# A nanobody against the methionine-rich face of a DUF3617 protein

Methionine was the signature residue of this site. Its flexible, greasy side chain recurred along the strands and loops of the target, a DUF3617 domain-containing protein from Hyphomonadaceae, with acidic residues nearby. All structures and binding effects described here were computed, not measured.

Target sequence: MKFLIAGTTAALFLAGTAYGESLEINPGEWTYTTSGTMEMMGMNMPVPEESETECVTEEDAVFDSDDIADENCELSLTDSTSTSQTYSMMCDAEGTTMTGEVFISVEDGGNSVALTTSMQGETEMGAMQINVNVAGERIGQCQ

Starting nanobody: QVQLQESGGGLVQPGGSLRLSCAASGTTSPVTIYGWYRQAPGKERELVASIFFNGTTKYAESVEGRFTISRDNVKNTLYLQMNSLKPEDTAMYYCRDILLGSWGQGTQVTVSS

Structure prediction before any mutation:
């Protein structure tokens, strides 16, 4: 799943043990709900809540950190348990520098996922703080 | 990775109007700021209009009242309506996803009698 990328929530690839504990989710049809806030220029702007449904295949059920962030961003695993991972994230695009933290947890035996991103940084329009939450739930088999 | 493609530029007389479009494709973000920038020959790029995901708009003083930025979330397309065009509006116009840093290729606007 790529947080700064709208439209389609890619299946959360739960990476293998190359960097530590793996996070696995069950293949199937998933519903993801995105919410959050952006604070910038003295405005506190709630993110409109959006929901999307996606088929997660067995191939897609393997987490890859590239699915969390754009190629302008680097993720570093900072903590891992059997059900959670924490990453530090640094994004640097012309005129925009962002740093933050991504927390991912899997619950309900792989049928529920929560993802929380907190980012802050500087843009050419001033300082910014973003908090985004994604809640995912498996609702059945893919059609 | 978001891809941005501008269109709608062209040659227009002073006082005329143009509407620029920017189609966004690939992976996009619901929490972002889109902007229109312009770069005239020999000058630095400048932000002329921006739109936040909540619909709030901001404009450079030089275009306020003449330009209108808008977004169609269904078509995933950003627009810049440019009215009362002046020769000093002549530039290459670029759209940008400001938070991801992505740029389009640009579309030329030329205002000339």
């Amino acid at each position: 799943m790529k947080f700064l990328i709208a439209g389609t929530t890619a299946a959360l690839f739960l990476a293998g043990t190359a960097y530590g504990e793996s996070l696995e989710i069950n293949p199937g049809e998933w519903t993801y709900t995105t919410s959050g806030t952006m604070e910038m220029m003295g405005m506190n702007m709630p993110v409109p809540e959006e929901s999307e449904t996606e088929c997660v295949t067995e191939e897609d059920a393997v987490f890859d950190s590239d699915d969390i962030a754009d190629e302008n961003c680097e993720l570093s695993l900072t903590d891992s348990t059997s059900t959670s991972q924490t990453y530090s994230m640094m994004c640097d695009a012309e005129g925009t520098t962002m740093t933050g933290e991504v927390f991912i947890s899997v619950e309900d035996g792989g049928n529920s996922v929560a993802l929380t991103t907190s980012m802050q940084g500087e843009t050419e329009m001033g300082a910014m703080q973003i908090n985004v939450n994604v809640a995912g739930e498996r609702i059945g088999q893919c059609q | 990775q978001v891809q941005l493609q501008e269109s709608g530029g062209g040659l227009v007389q002073p006082g005329g109007s143009l509407r620029l479009s920017c189609a966004a494709s690939g992976t996009t973000s619901p929490v972002t700021i889109y902007g229109w920038y312009r770069q005239a020959p020999g000058k630095e790029r400048e932000l002329v209009a921006s739109i936040f995901f909540n619909g709030t708009t901001k404009y450079a003083e030089s275009v306020e009242g003449r330009f209108t930025i808008s977004r169609d979330n269904v078509k995933n397309t950003l627009y810049l309506q440019m009215n009362s065009l002046k020769p000093e509006d002549t530039a290459m116009y670029y759209c940008r996803d400001i938070l991801l840093g992505s740029w389009g290729q640009g579309t030329q606007v030329t205002v000339s009698s």

Numbering runs sequentially along each chain, not by an antibody scheme. Every change was made in the nanobody, starting from the best design so far, called the template.

## The binding loops and the methionine patch

The first design combined S29N, I98Y and L100F. S29 had grazed target I5 and A6, I98 had lain against target M125 and hydrogen-bonded through its backbone to target T96, and L100 had brushed target N72 and A93. The design ranked far worse, with no reliable binding pose. Two new aromatic rings may have crowded CDR3, though no single change could be blamed.

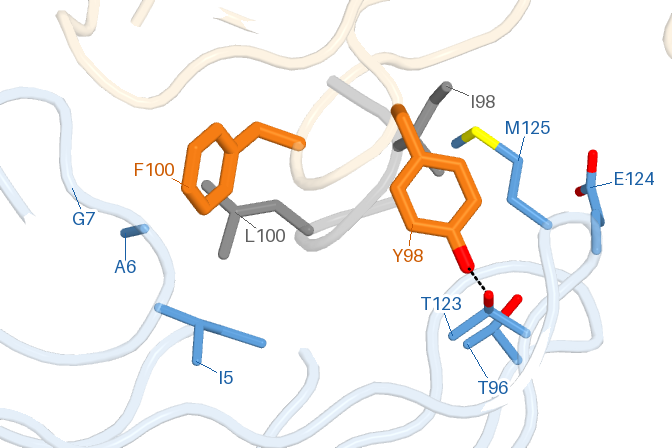
I98Y and L100F near target T96, E124 and M125, with old side chains in gray, new ones in orange and target residues in blue. In every panel, a dashed line is a polar contact in that particular model; only those that persist from model to model count as bonds in the text.

Next came P30K and F53Y. P30 had rested on target A6, and F53 on target M38, M45, P46, V47 and P48. The modelled interaction got stronger, and this became the template. K30 formed a salt bridge with target E50, while Y53 kept most of the packing and hydrogen-bonded to the backbone of target M45 and P46. Either gain might have outweighed the loss of a hydrogen bond between nanobody W103 and target E94.

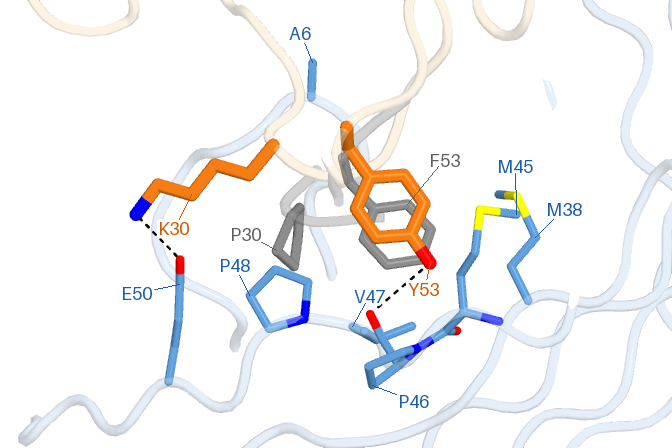
F53Y and P30K with target M38, M45, P46, P48 and E50.

V31F was then paired with Y53F. V31 had only skimmed target M38, V47, P48 and I130, while Y53 had supplied those backbone hydrogen bonds. The pair was predicted to be deleterious. F31 packed against target V47, I130 and V132, and nanobody I33 reached target M38, but the pose shifted and position 53 lost its hydrogen bonds. Extra greasy contact apparently did not make up for that.

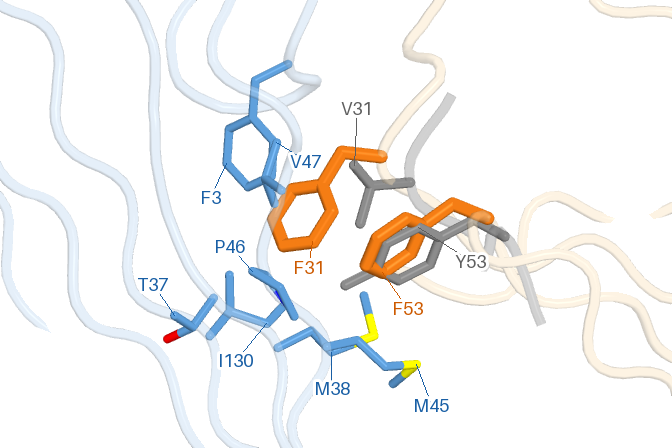
Y53F and V31F with target M38, M45, P46, V47 and I130.

Another design brought together T32S, Y53H and L100R. T32 had made no lasting contact, Y53 had sat on the target's M45–P46 stretch, and L100 had just reached target A93. It ranked better and became the template. S32 stayed out of contact, H53 packed on target M38 and V47 while keeping the hydrogen bond to M45, and R100 formed a salt bridge with target D70. Nanobody Q1 also bonded to target E71, and K30 gained a salt bridge to target E52, although K30 and I33 each lost some packing. Better pairing with the acidic surface was a plausible reason for the gain.

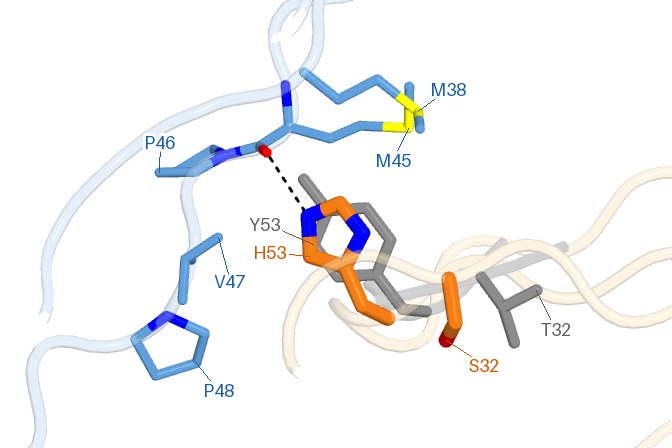
Y53H and T32S with target M38, M45, P46 and V47.

## CDR1 and the neighboring loops

T28W and G101L replaced a threonine that had brushed target A6 and T8 and a glycine at the edge of target A93 and E94. The modelled interaction got much weaker, and no dependable pose emerged. Both changes added bulk, and losing glycine may also have restricted the CDR3 backbone.

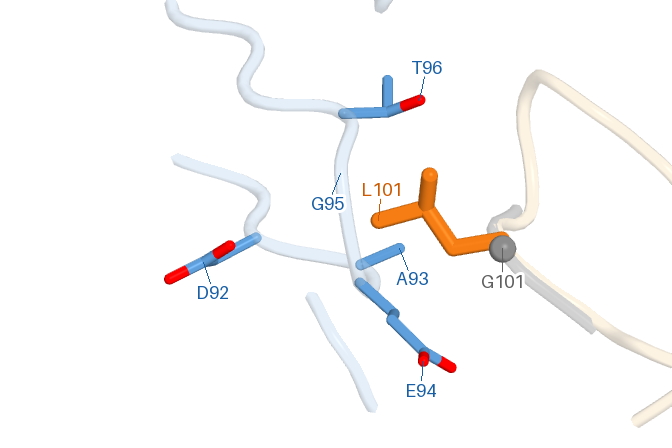
G101L laid onto the template's pose, near target A93, E94 and G95.

G26H came with K30P. G26 had held no steady contact, whereas K30 had formed salt bridges with target E50 and E52, packed on A6 and shared a backbone hydrogen bond with I5. The combination was predicted to be beneficial and was carried forward as the template. H26 found no partner, and P30 now lay on target T34 and V132, a different spot from the one it had occupied at the start. The salt bridges were evidently dispensable here. Proline may have steadied the loop, but a contribution from H26 could not be excluded.

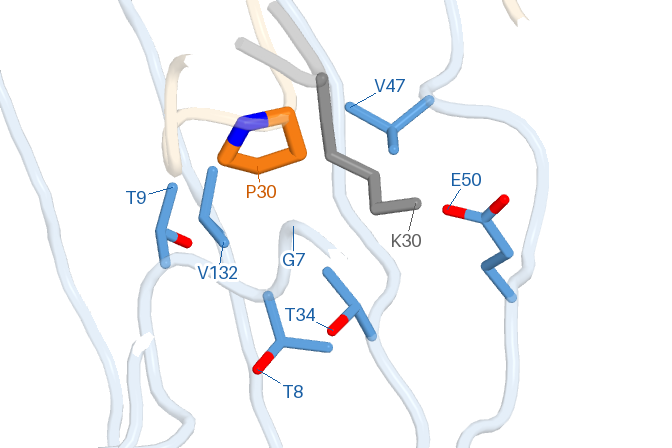
K30P with target T34, E50 and V132.

In the design with T27Y and H53I, the old threonine had no regular partner, while the histidine had touched target M38 and V47 and bonded to the M45 backbone. This one ranked much worse and could not be placed with confidence. Isoleucine has no side-chain hydrogen-bond donor and branches close to the backbone, which may have suited this spot poorly, though Y27 could also have been responsible.

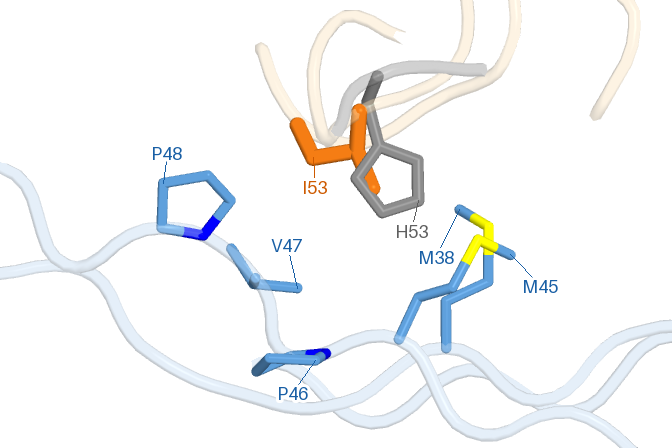
H53I with target M38, M45, P46 and V47.

I33T and L99I altered two residues that had both leaned on target M38, with I33 also touching target M40 and L99 target M128. The predicted effect was strongly deleterious, leaving the pose uncertain. Threonine is smaller and more polar than isoleucine, and isoleucine branches earlier than leucine, so even these modest changes might have loosened the fit around the methionines.

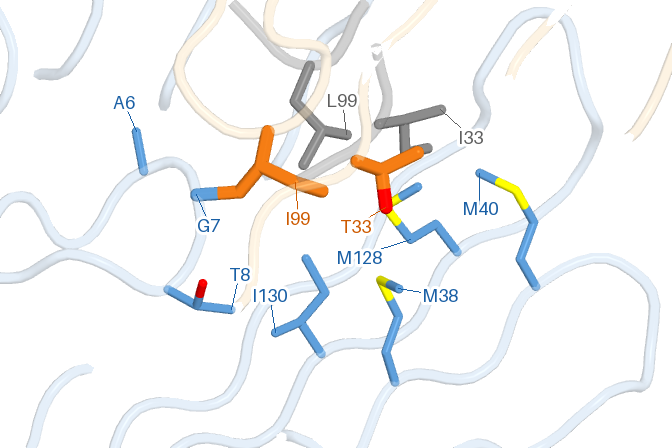
L99I and I33T with target M38, M40, M128 and I130.

S29Y, N54M and R100H followed. S29 had by now no stable contact, N54 had rested on target M45, and R100 had paired with target D70. The design ranked far below the template, without a credible pose. Histidine is shorter than arginine and mostly uncharged at neutral pH, so it probably could not keep the salt bridge, but the other changes remained suspects too.

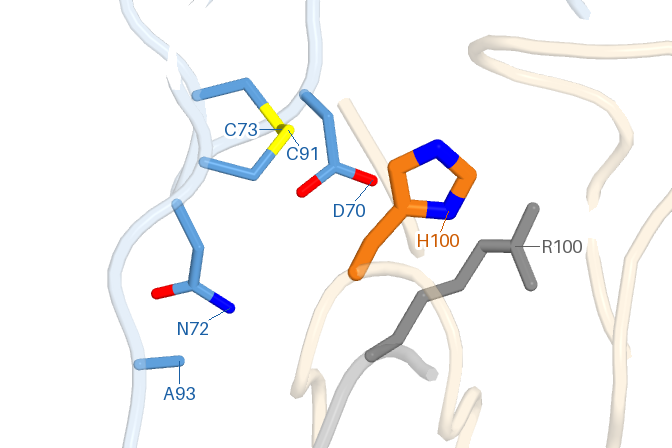
R100H with target D70, N72 and A93.

The next design carried S29D, P30Y and G101L. S29 had been free of the target, P30 had sat on target T34 and V132, and G101 had grazed target A93 and E94. Predicted binding weakened sharply, and no orientation was convincing. Aspartate added negative charge against an acidic target, and tyrosine removed proline's rigidity. G101L had now appeared in two heavy losses, though never alone.

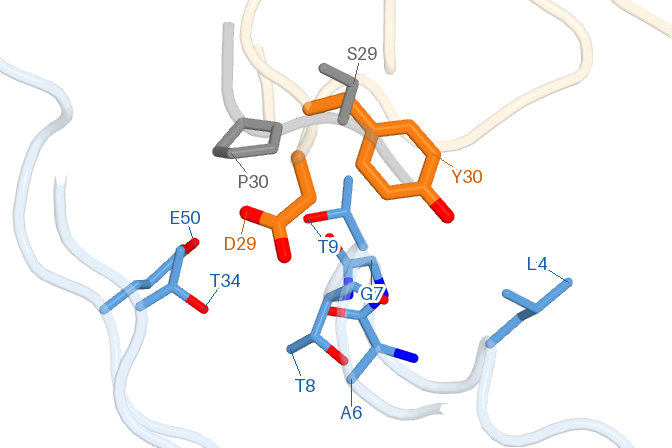
P30Y and S29D laid onto the template's pose, near target A6, T34 and E50.

## CDR2 and the nearby framework and CDR3 contacts

S29N, H53V and N54I changed the unengaged serine and two neighbors facing target M45, where H53 had bonded to the backbone and N54 had touched the residue. Together they were predicted to be highly deleterious, and the complex had no trustworthy arrangement. Asparagine often supports tight turns, so two adjacent branched side chains may have distorted the CDR2 tip as well as removing its hydrogen bond.

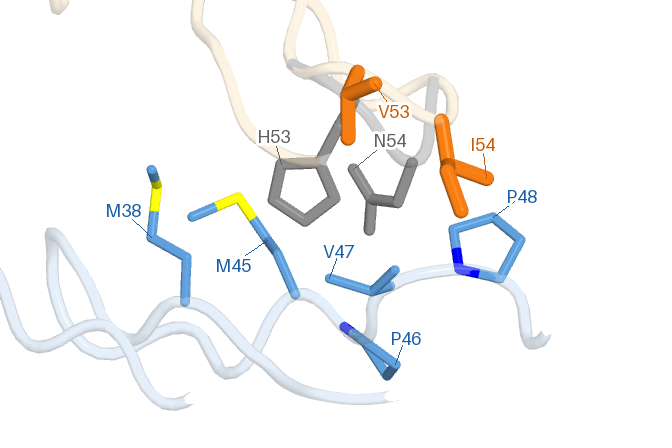
N54I and H53V laid onto the template's pose, beside target M38, M45 and P46.

F52M was tried with N54S. F52 had nestled among target M38, M40, M41, M45 and M125, and N54 had lain against target M45. The modelled interaction became far weaker, with no well-defined pose. Methionines pack well against an aromatic face, and another flexible chain was probably a poor substitute for the ring, although the effect of S54 could not be separated out.

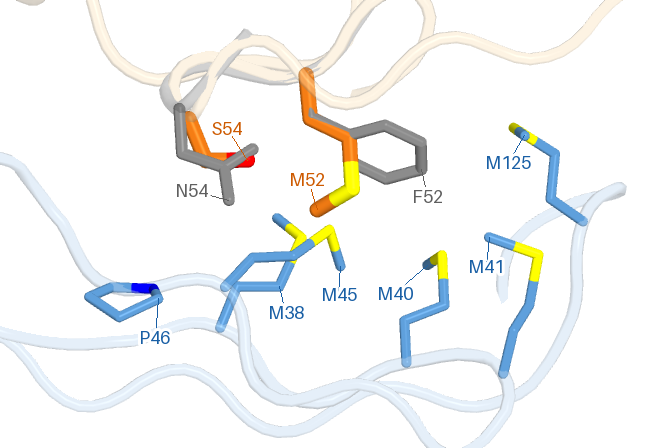
F52M and N54S laid onto the template's pose, among target M38, M40, M41, M45 and M125.

Then came S50E and R96T. S50 had lightly touched target M125, while R96 had formed a salt bridge with target E124 and a hydrogen bond to the backbone of target E94. The ranking fell steeply, and the nanobody could not be reliably positioned. Removing a positive charge and adding a negative one likely worked against this acidic part of the site.

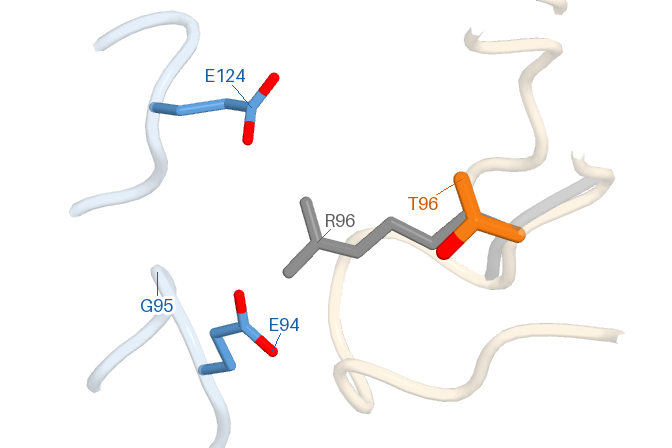
R96T laid onto the template's pose, near target E94, G95 and E124.

H53F and L99I exchanged the histidine bonded to target M45 and the leucine lying on target M38 and M128. This design also ranked far worse and lacked a settled pose. Phenylalanine at 53 cannot make the hydrogen bond, but it had been accommodated in earlier designs. That cast some suspicion on L99I, now present in two large losses.

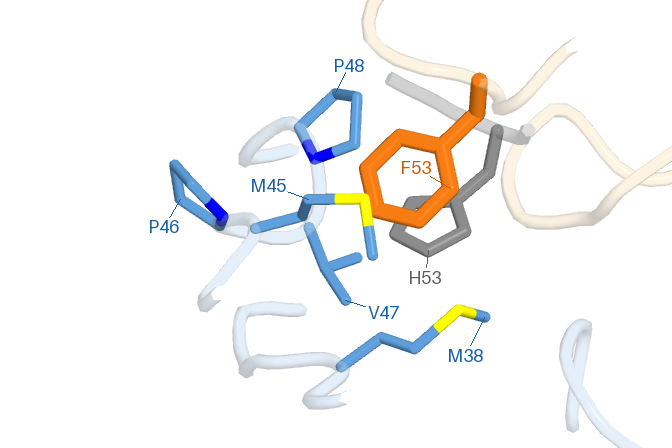
H53F with target M38, M45, P46 and V47.

T28V and T56Y replaced one threonine with no steady partner and another that had skimmed target M43 and M45. The pair was predicted to be neutral, so the template stayed. V28 made no lasting contact, and Y56 packed on target M41, M43 and M45 while nanobody K58 lost its hold on target M43. The new ring may simply have traded one contact for another.

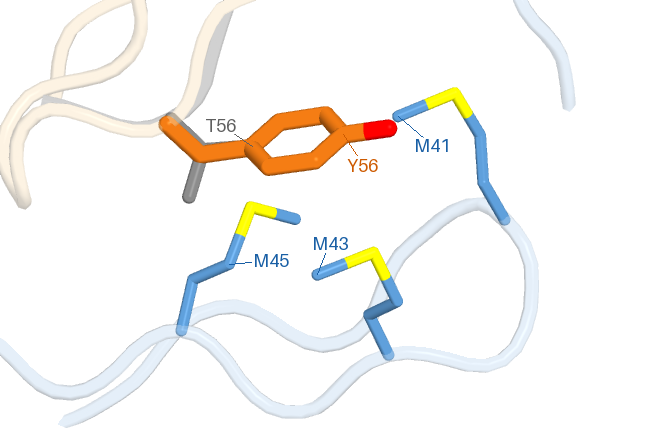
T56Y with target M41, M43 and M45.

S50Y, F52W and R96N changed the serine beside target M125, the phenylalanine in the methionine cluster and the arginine that had held target E94 and E124. The modelled interaction was much weaker, and no pose could be trusted. Larger rings may have overfilled the space by the methionines, and asparagine could not have replaced the salt bridge.

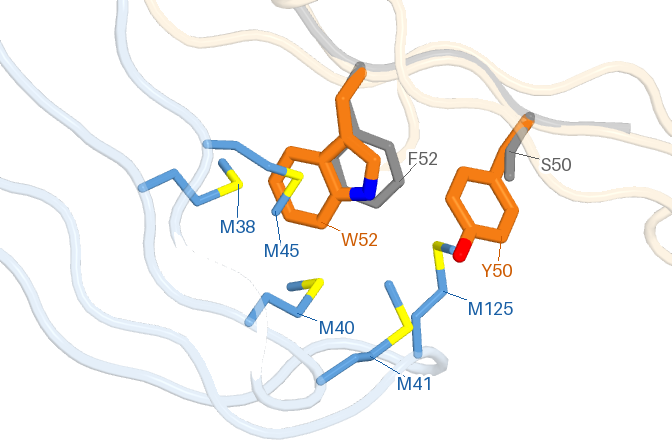
F52W and S50Y laid onto the template's pose, among target M38, M40, M41, M45 and M125.

## What this target wants from a binder

The best design overall was the template established by G26H and K30P. It differed from the start by G26H, T32S, F53H and L100R and ranked far better, although its predicted interface was only moderately confident.

Final nanobody: QVQLQESGGGLVQPGGSLRLSCAASHTTSPVSIYGWYRQAPGKERELVASIFHNGTTKYAESVEGRFTISRDNVKNTLYLQMNSLKPEDTAMYYCRDILRGSWGQGTQVTVSS

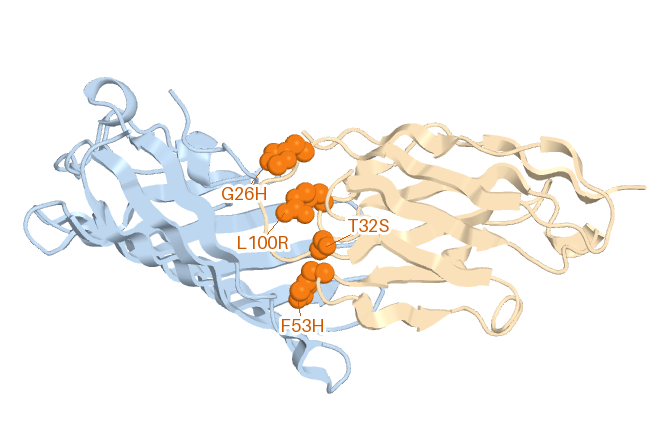
The whole final complex, with the target in pale blue, the nanobody in pale orange and side chains that differ from the start as orange spheres.

The predictions favored a hydrophobic center fitted to the target's methionines, with phenylalanine at nanobody position 52, isoleucine at 33 and leucine at 99. At 53 they favored a ring that could also hydrogen-bond to the backbone of target M45, with asparagine beside it at 54. Proline at 30 and valine at 31 covered target T34, V132 and I130.

Around that center, the preferred design paired arginines at 96 and 100 with target E124 and D70. Nanobody Y37, W103 and Q1 added hydrogen bonds to target E124, E94 and E71, and the backbone of I98 bonded to target T96.

Because changes always came in groups, the warnings remained tentative. The predictions argued against removing either arginine, adding acidic side chains, putting branched aliphatic residues at 53, reshaping F52, I33 or L99, and adding bulk at 50 or 101.